# Tuning a minibinder against a Clostridium DUF3139 protein

One leucine stands out at the binding site of our target, a DUF3139 domain-containing protein from Clostridium. It sits on a strand, with the start of the binder's central helix gathered around it. The binder has 65 residues in three helices. Every structure here is computed, and the effect of each mutation is inferred from a predicted interface rather than measured.

Target sequence: MFDKLNKKWITKHKIVTVLIGLCFTQMAVIGYKKYQVYNNVRAYLINTKGYKAQNIKKIKVTHTYLGIILGPSSYPISVVFTDEPNALYQYAGYDKIYQLGVAGKPNEGKDFKYFEKPNVSK

Starting binder: SPRDEERAALAAAFAEKVVKLKASRNDPEYAYEQRVVYAENTLGFIMDGELDDAQTVLDGLRKLL

Here is the predicted structure of the unmutated complex.
Amino acid sequence: MFDKLNKKWITKHKIVTVLIGLCFTQMAVIGYKKYQVYNNVRAYLINTKGYKAQNIKKIKVTHTYLGIILGPSSYPISVVFTDEPNALYQYAGYDKIYQLGVAGKPNEGKDFKYFEKPNVSK
Amino acid sequence: SPRDEERAALAAAFAEKVVKLKASRNDPEYAYEQRVVYAENTLGFIMDGELDDAQTVLDGLRKLL
Repeated sequence: MFDKLNKKWITKHKIVTVLIGLCFTQMAVIGYKKYQVYNNVRAYLINTKGYKAQNIKKIKVTHTYLGIILGPSSYPISVVFTDEPNALYQYAGYDKIYQLGVAGKPNEGKDFKYFEKPNVSK
Repeated sequence: SPRDEERAALAAAFAEKVVKLKASRNDPEYAYEQRVVYAENTLGFIMDGELDDAQTVLDGLRKLL
């Protein structure tokens, strides 16, 4: 009698434990990939574009499951530069980072300083 | 609370734009990818409670639609 009840409880506990472990593993993988993308975009801005680190105010890397529904983006990026606080620059990619545009406003009377013209064709 | 109501209103406005975005999936790949990135970043800002930034990117997404 007690062995059957304990066996059912232990089986339920094992299933819950496995589900919890899978959730933690998923969170760890996402965290690791966010960190890689963060480093890759920072390196792109500093090494490829030649910007100074002090001009980079914020780099936010996002992960949502909305990309599964909508299409191919996995870890999109927003960047704010210290001298353009009202402009949010939108980047994408993983290993190779590319800019897709800018949201918000430039400084009064100025153009967006860090805007990258899209490559024509391909 | 007022913050929760602001987040909910922003999420509702965002959901409307996501519907329009999905309807545009047959547009050129660059333009569609641009909209998807703006949408995902908007949602990320909403989930993190950065509602001013969320609104800014959402306004950008609206202009792309």

That leucine is the target's Leu100. The binder's helix 2 runs from it across the target's strands toward Lys60, helix 1 meets the target's helical Leu66 and Leu70, and helix 3 lies over the target's Leu88. Each variant is built on the current lead, meaning the best design so far, and compared with it.

1. Tyr38 to Phe removes a hydroxyl from helix 2, where the tyrosine rests on target Gln90 and hydrogen-bonds to the backbone of target Val102. The prediction: probably a neutral change, so Tyr38 stays. The phenylalanine lies against the target's Gln90, Gly101, Val102 and Ala103, and this broader packing may offset the missing bond.

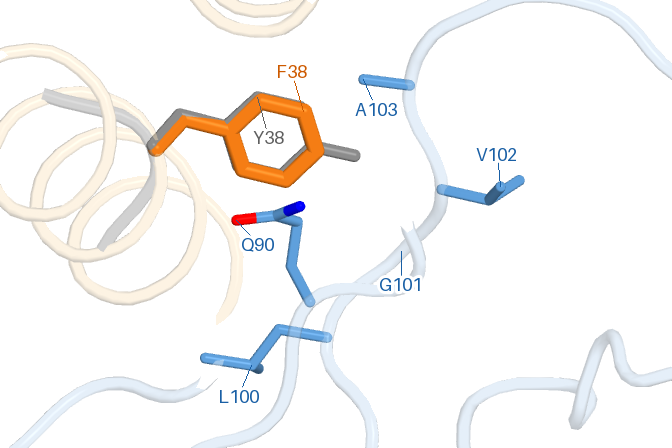
Tyr38 to Phe, with the old side chain in gray, the new one in orange, and target residues including Gln90 and Val102 in blue. Dashes in these pictures mark polar contacts in a single prediction; only those that persist from model to model count as bonds in the text.

2. Asn41 to Tyr enlarges a residue midway along helix 2. The asparagine touches target Pro76 and hydrogen-bonds to the target's Thr62, Ser78, Gln90 and Ile77 backbone. In simulations of the complex, this variant is predicted to bind far less favorably than the current lead. It has no reliable placement on the target, plausibly because a ring cannot fit this close polar space.

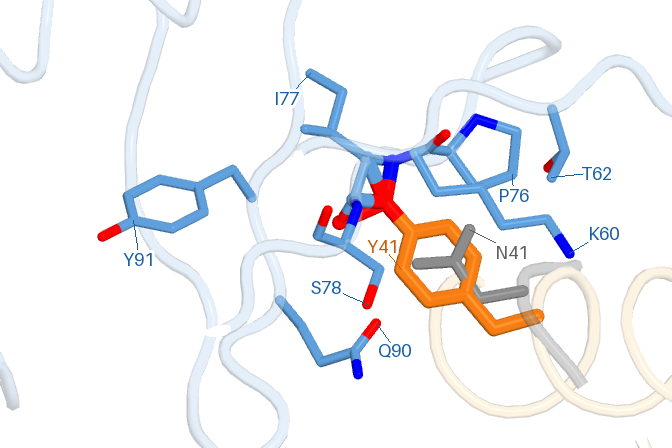
Asn41 to Tyr, among target Thr62, Pro76, Ser78 and Gln90.

3. Val37 to Tyr alters a helix 2 residue nestled against the target's Pro76 and Leu100. The substitution is predicted to reduce affinity sharply. The tyrosine keeps both contacts, reaches target Ala92 and hydrogen-bonds to target Ser74, but binder Glu33 comes off target Leu100 and binder Tyr30 off target Pro118. Its bulk probably unsettles the neighbors, costing more than the new contacts return.

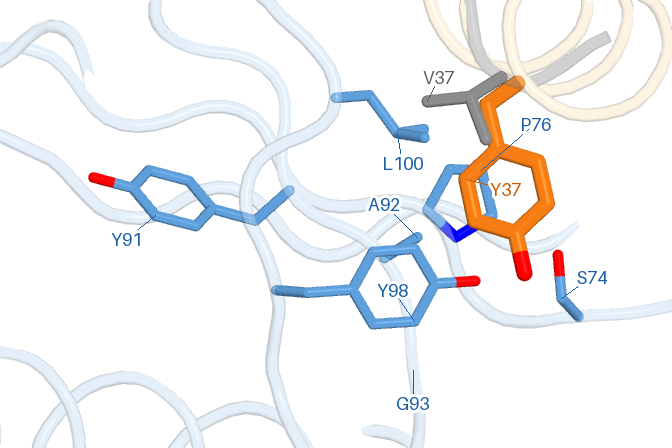
Val37 to Tyr, with target Ser74, Pro76, Ala92 and Leu100.

4. Glu33 to Ile and Leu43 to Lys come together on helix 2. Glu33 hydrogen-bonds to target Tyr98 and touches target Leu100, while Leu43 leans on the target's Thr64 and Leu66. Carrying both mutations, the binder is expected to bind worse than the current lead. Ile33 retains only Leu100, and Lys43 finds no lasting partner. The binder shifts, giving up some of its hold on target Leu66 and Leu70. Either the lost hydrogen bond or a charge beside the hydrophobic patch could be responsible.

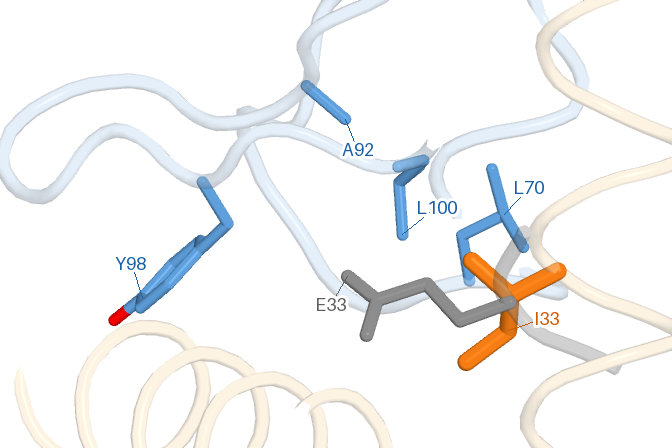
Glu33 to Ile, near target Tyr98 and Leu100.

5. Asn41 to Trp puts the largest side chain where the binder's asparagine bonds to target Thr62, Ser78 and Gln90. The computed verdict: probably a much worse binder. As with tyrosine, no convincing bound arrangement emerges, which strengthens the inference that this position has little spare room.

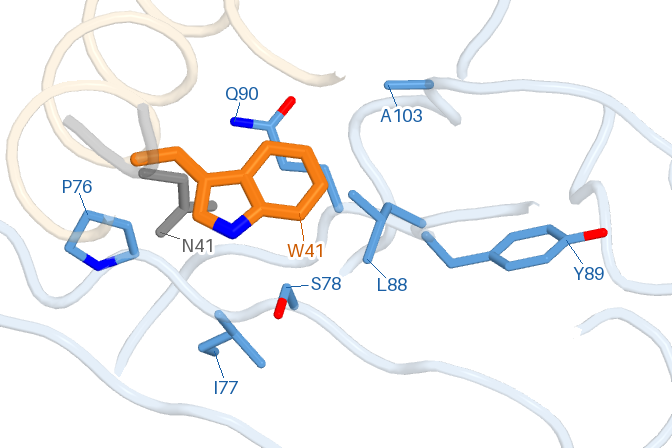
Asn41 to Trp, with target Pro76, Ser78, Leu88 and Gln90.

6. Glu40 to Ile replaces a helix 2 residue that contacts the target's Leu66 and Pro76 and hydrogen-bonds to its Gly67 backbone. In the modelled complex, the variant binds less favorably than the current lead. Ile40 touches target Thr62 and Pro76 but neither Leu66 nor Gly67. A rigid, branched side chain may sit awkwardly here, taking up space without supplying a hydrogen bond.

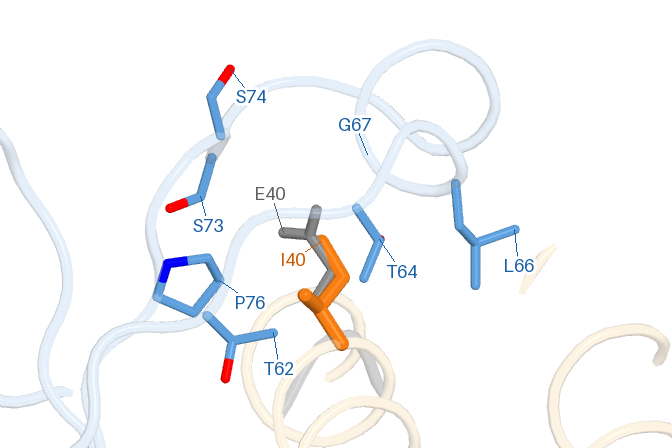
Glu40 to Ile, beside target Thr62, Leu66, Gly67 and Pro76.

7. Gln34 to Met changes a helix 2 residue that both lies against target Leu100 and hydrogen-bonds to its backbone. The substitution lowers predicted affinity. Methionine preserves the packing but lacks the amide, and the lost bond is the likeliest cause. Elsewhere, binder Glu40 gains a bond to target Thr64, while binder Tyr30 and Val57 part from target Pro118 and Gln90, respectively.

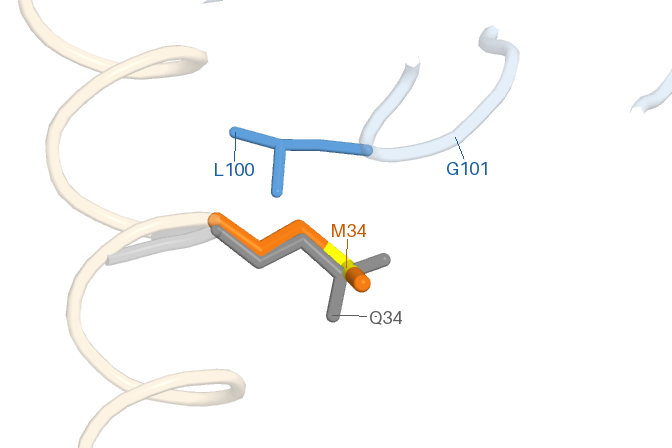
Gln34 to Met, with target Leu100 and Gly101.

8. Phe14 to Leu in helix 1 is paired with Asp48 to Tyr in helix 2. Phe14 covers target Leu66, and Asp48 forms a salt bridge with target Lys60. With this pair, the binder is predicted to bind far worse than the current lead. Its position is too uncertain for contacts to be read. Tyrosine cannot replace the charge and leucine offers less surface than phenylalanine, but the two effects cannot be separated.

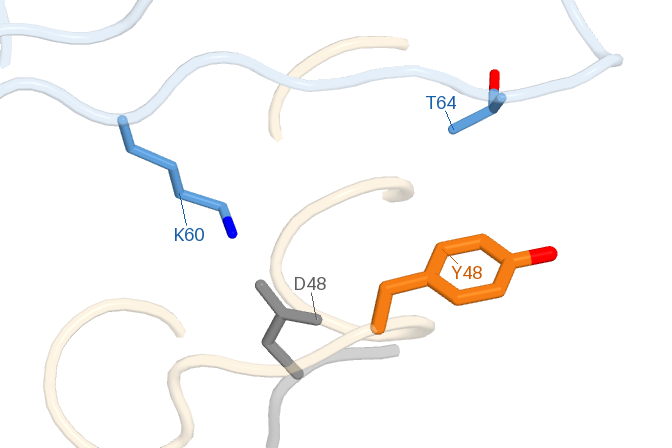
Asp48 to Tyr, overlaid on the earlier design's pose, with target Lys60 and Thr64.

9. Glu50 to Ala trims a residue in the loop between helices 2 and 3, where it makes a salt bridge with target Lys58. The prediction: probably a much weaker binder. The variant does not settle into a dependable pose, suggesting that this charge pair helps anchor its end of the interface.

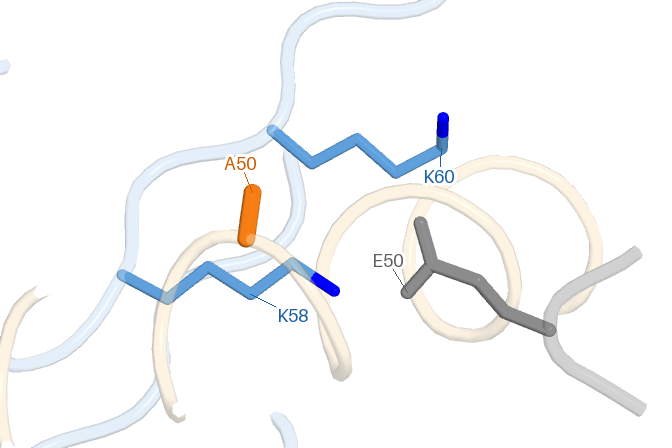
Glu50 to Ala, overlaid on the earlier design's pose, with target Lys58 and Lys60.

10. Asp53 to Gln, in helix 3, replaces another salt-bridge partner of target Lys58, one that also touches target Leu88. In simulations, this variant is predicted to bind more favorably, and it becomes the current lead. Gln53 hydrogen-bonds to Lys58 and stays against Leu88, although binder Val57 loses touch with target Gln90. The longer side chain may simply fit better, with binder Glu50 still there to balance the lysine's charge.

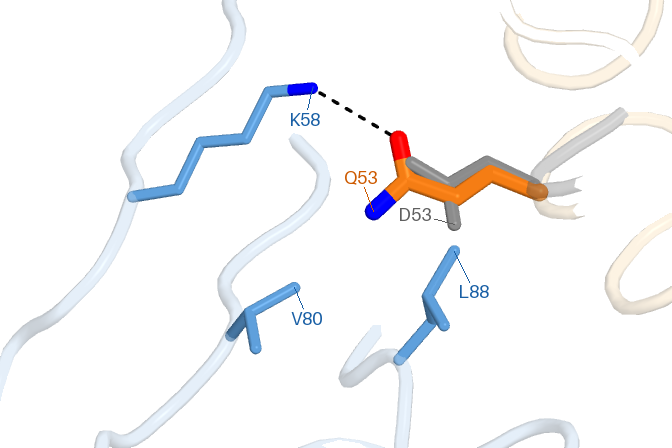
Asp53 to Gln, with target Lys58, Val80 and Leu88.

11. Lys17 to Ala affects a helix 1 residue with no consistent contact with the target. The substitution is predicted to enhance affinity, so it joins Gln53 in the current lead. Ala17 does not engage the target either, so contacts do not explain the gain. Alanine's preference for helices is one possibility.

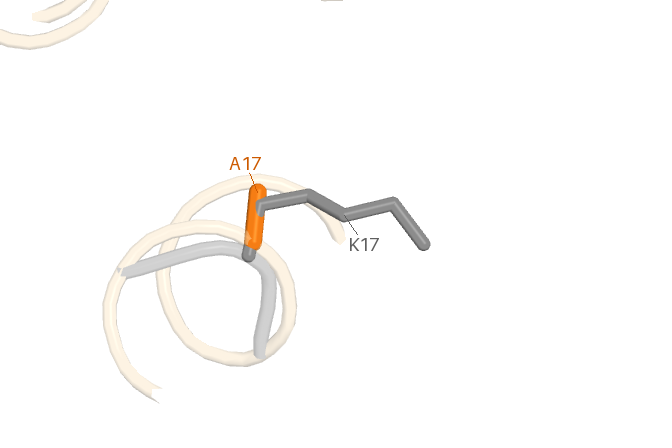
Lys17 to Ala, with no target residue near enough to show.

12. Leu21 to Val in helix 1 and Glu40 to Gly in helix 2 shrink two side chains at once. Leu21 touches target Leu70, while Glu40 contacts the target's Leu66 and Pro76 and now bonds to its Thr64 as well as its Gly67 backbone. Carrying both, the binder is expected to bind better, and the pair enters the current lead. Val21 still meets Leu70, now joined by binder Val18, and Gly40 only grazes the target. Binder Asn41 gains packing on target Ile77 but loses its bond to target Thr62. Less bulk may let the helices seat more comfortably, though neither mutation can be credited alone.

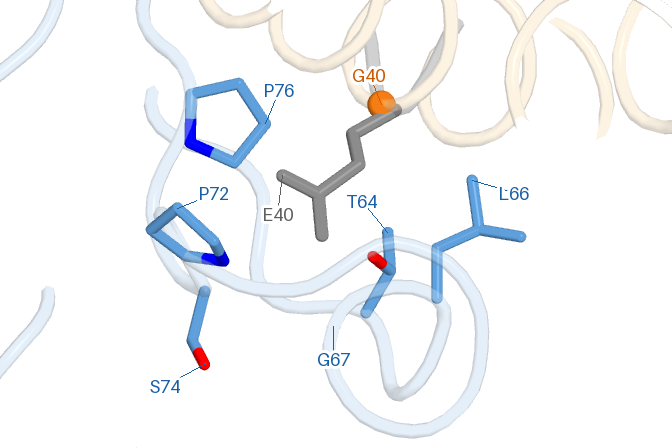
Glu40 to Gly, near target Thr64, Leu66, Gly67 and Pro76.

13. Tyr30 to Phe sits at the start of helix 2, where the tyrosine contacts the target's Leu100, Pro118 and Val120 and bonds to the Leu100 backbone. The computed result: probably neutral, and the current lead is unchanged. Phe30 keeps Leu100 and Pro118 without the hydrogen bond, so the hydroxyl seems to contribute little.

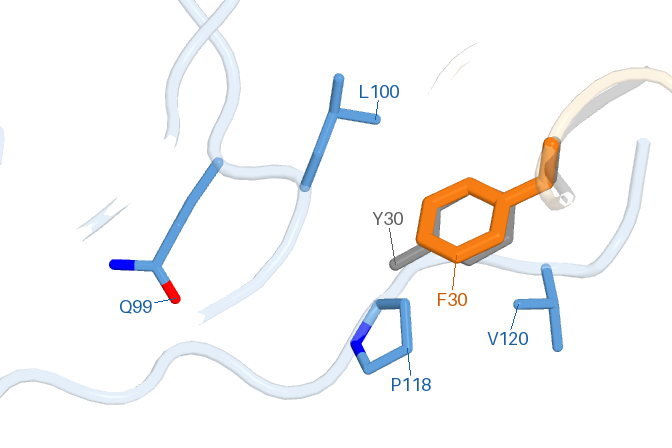
Tyr30 to Phe, with target Leu100, Pro118 and Val120.

14. Asn41 to Ala shortens the helix 2 residue that now rests on the target's Pro76 and Ile77 and bonds to its Gln90 and Ile77 backbone. In the modelled complex, the variant binds about as favorably as the current lead, which keeps Asn41. Alanine merely brushes target Pro76, Ser78 and Gln90. Binder Thr56 picks up target Leu88, and binder Val18 leaves target Leu70. Size apparently matters more here than hydrogen bonding, although the aromatic replacements were made in an earlier lead.

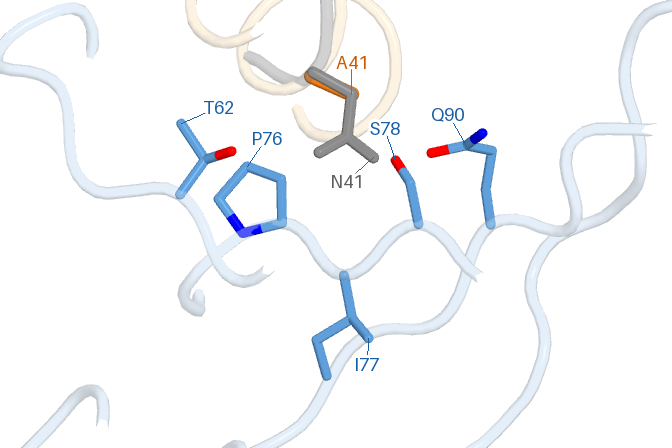
Asn41 to Ala, among target Pro76, Ile77, Ser78 and Gln90.

15. Tyr38 to Phe returns in the updated binder, where the tyrosine still meets target Gln90 and bonds to the target's Val102 backbone. The substitution is predicted to be neutral for affinity and is not kept. The ring again spreads over target Gly101 through Ala103, perhaps an even trade for the hydroxyl, while binder Gln53 loses its bond to target Lys58.

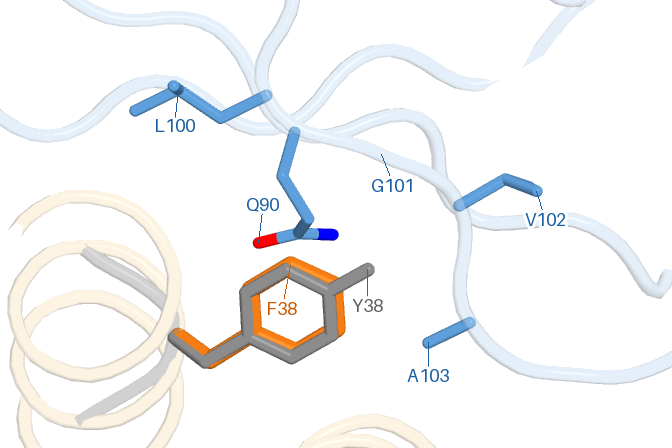
Tyr38 to Phe, beside target Gln90, Gly101, Val102 and Ala103.

16. Tyr38 to Phe now comes with Gln53 to Glu, changing the binder residues that bond to the target's Val102 backbone and Lys58, respectively. With both, the binder is expected to bind much like the current lead, and neither is adopted. Phe38 touches target Gln90, Gly101 and Val102, and Glu53 touches target Leu88 without bridging to Lys58. Among other adjustments, binder Glu50 gains a salt bridge to target Lys60 and binder Tyr30 loses its bond to target Leu100. Since a negative charge is tolerated at binder position 53, glutamine's advantage over aspartate may come from length.

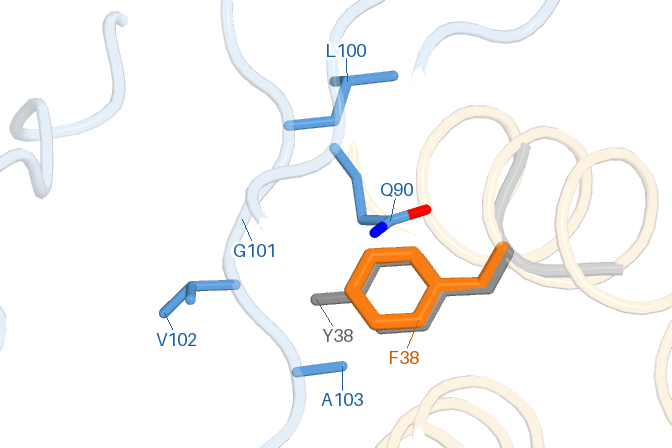
Tyr38 to Phe, with target Gln90, Gly101 and Val102.

17. Tyr30 to Met swaps a flexible chain for the helix 2 ring that covers target Leu100, Pro118 and Val120. The prediction: probably a neutral change, so Tyr30 remains. Methionine makes only glancing contact with Leu100, while binder Thr56 gains target Leu88. Together with the phenylalanine variant, this suggests that the position matters less than its contacts imply.

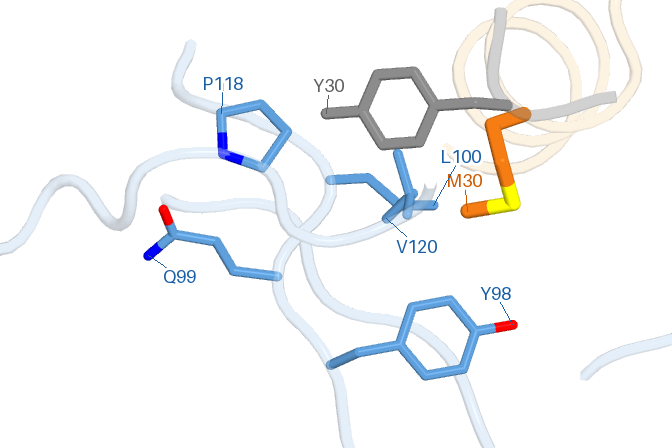
Tyr30 to Met, near target Leu100, Pro118 and Val120.

The best design overall is variant 12, which carries Lys17 to Ala, Leu21 to Val, Glu40 to Gly and Asp53 to Gln. It is predicted to bind far better than the starting binder, and its interface is modelled with confidence.

Final binder: SPRDEERAALAAAFAEAVVKVKASRNDPEYAYEQRVVYAGNTLGFIMDGELDQAQTVLDGLRKLL

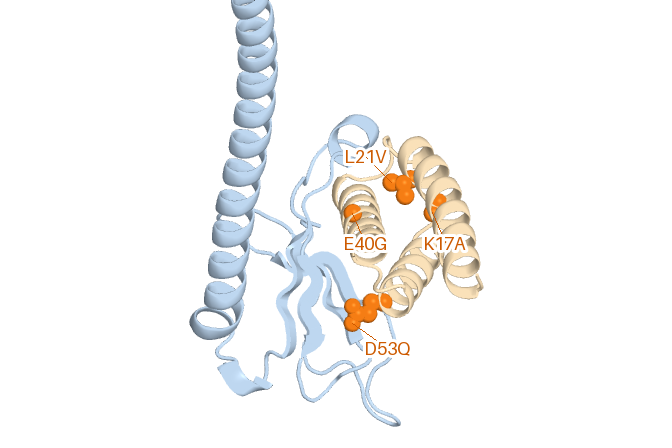
The whole final complex, with the target in pale blue, the binder in pale orange, and side chains that differ from the start as orange spheres.

Around the target's Leu100, the predictions favor a compact hydrophobic residue at binder position 37 and a glutamine at 34 that can bond to the backbone. Binder Glu33, bonded to target Tyr98, and Leu43, against target Leu66, look worth keeping, though they were only changed together. In the final model, the target's Leu70 is surrounded by the binder's Val18, Val21, Lys22, Tyr32 and Val36.

At the target's Lys58 and Lys60, the predictions favor an acidic residue at binder position 50 and possibly at 48, with glutamine or the similarly long glutamate at 53. They also favor a small residue such as asparagine or alanine at binder position 41, alanine at 17, and glycine at 40 in combination with valine at 21. Binder position 38 accepts either tyrosine or phenylalanine, and position 30 takes methionine as well.

The changes to avoid, by these predictions, are large aromatic rings at binder positions 37 and 41, isoleucine at 40, methionine at 34, and the loss of the loop's salt bridge at 50.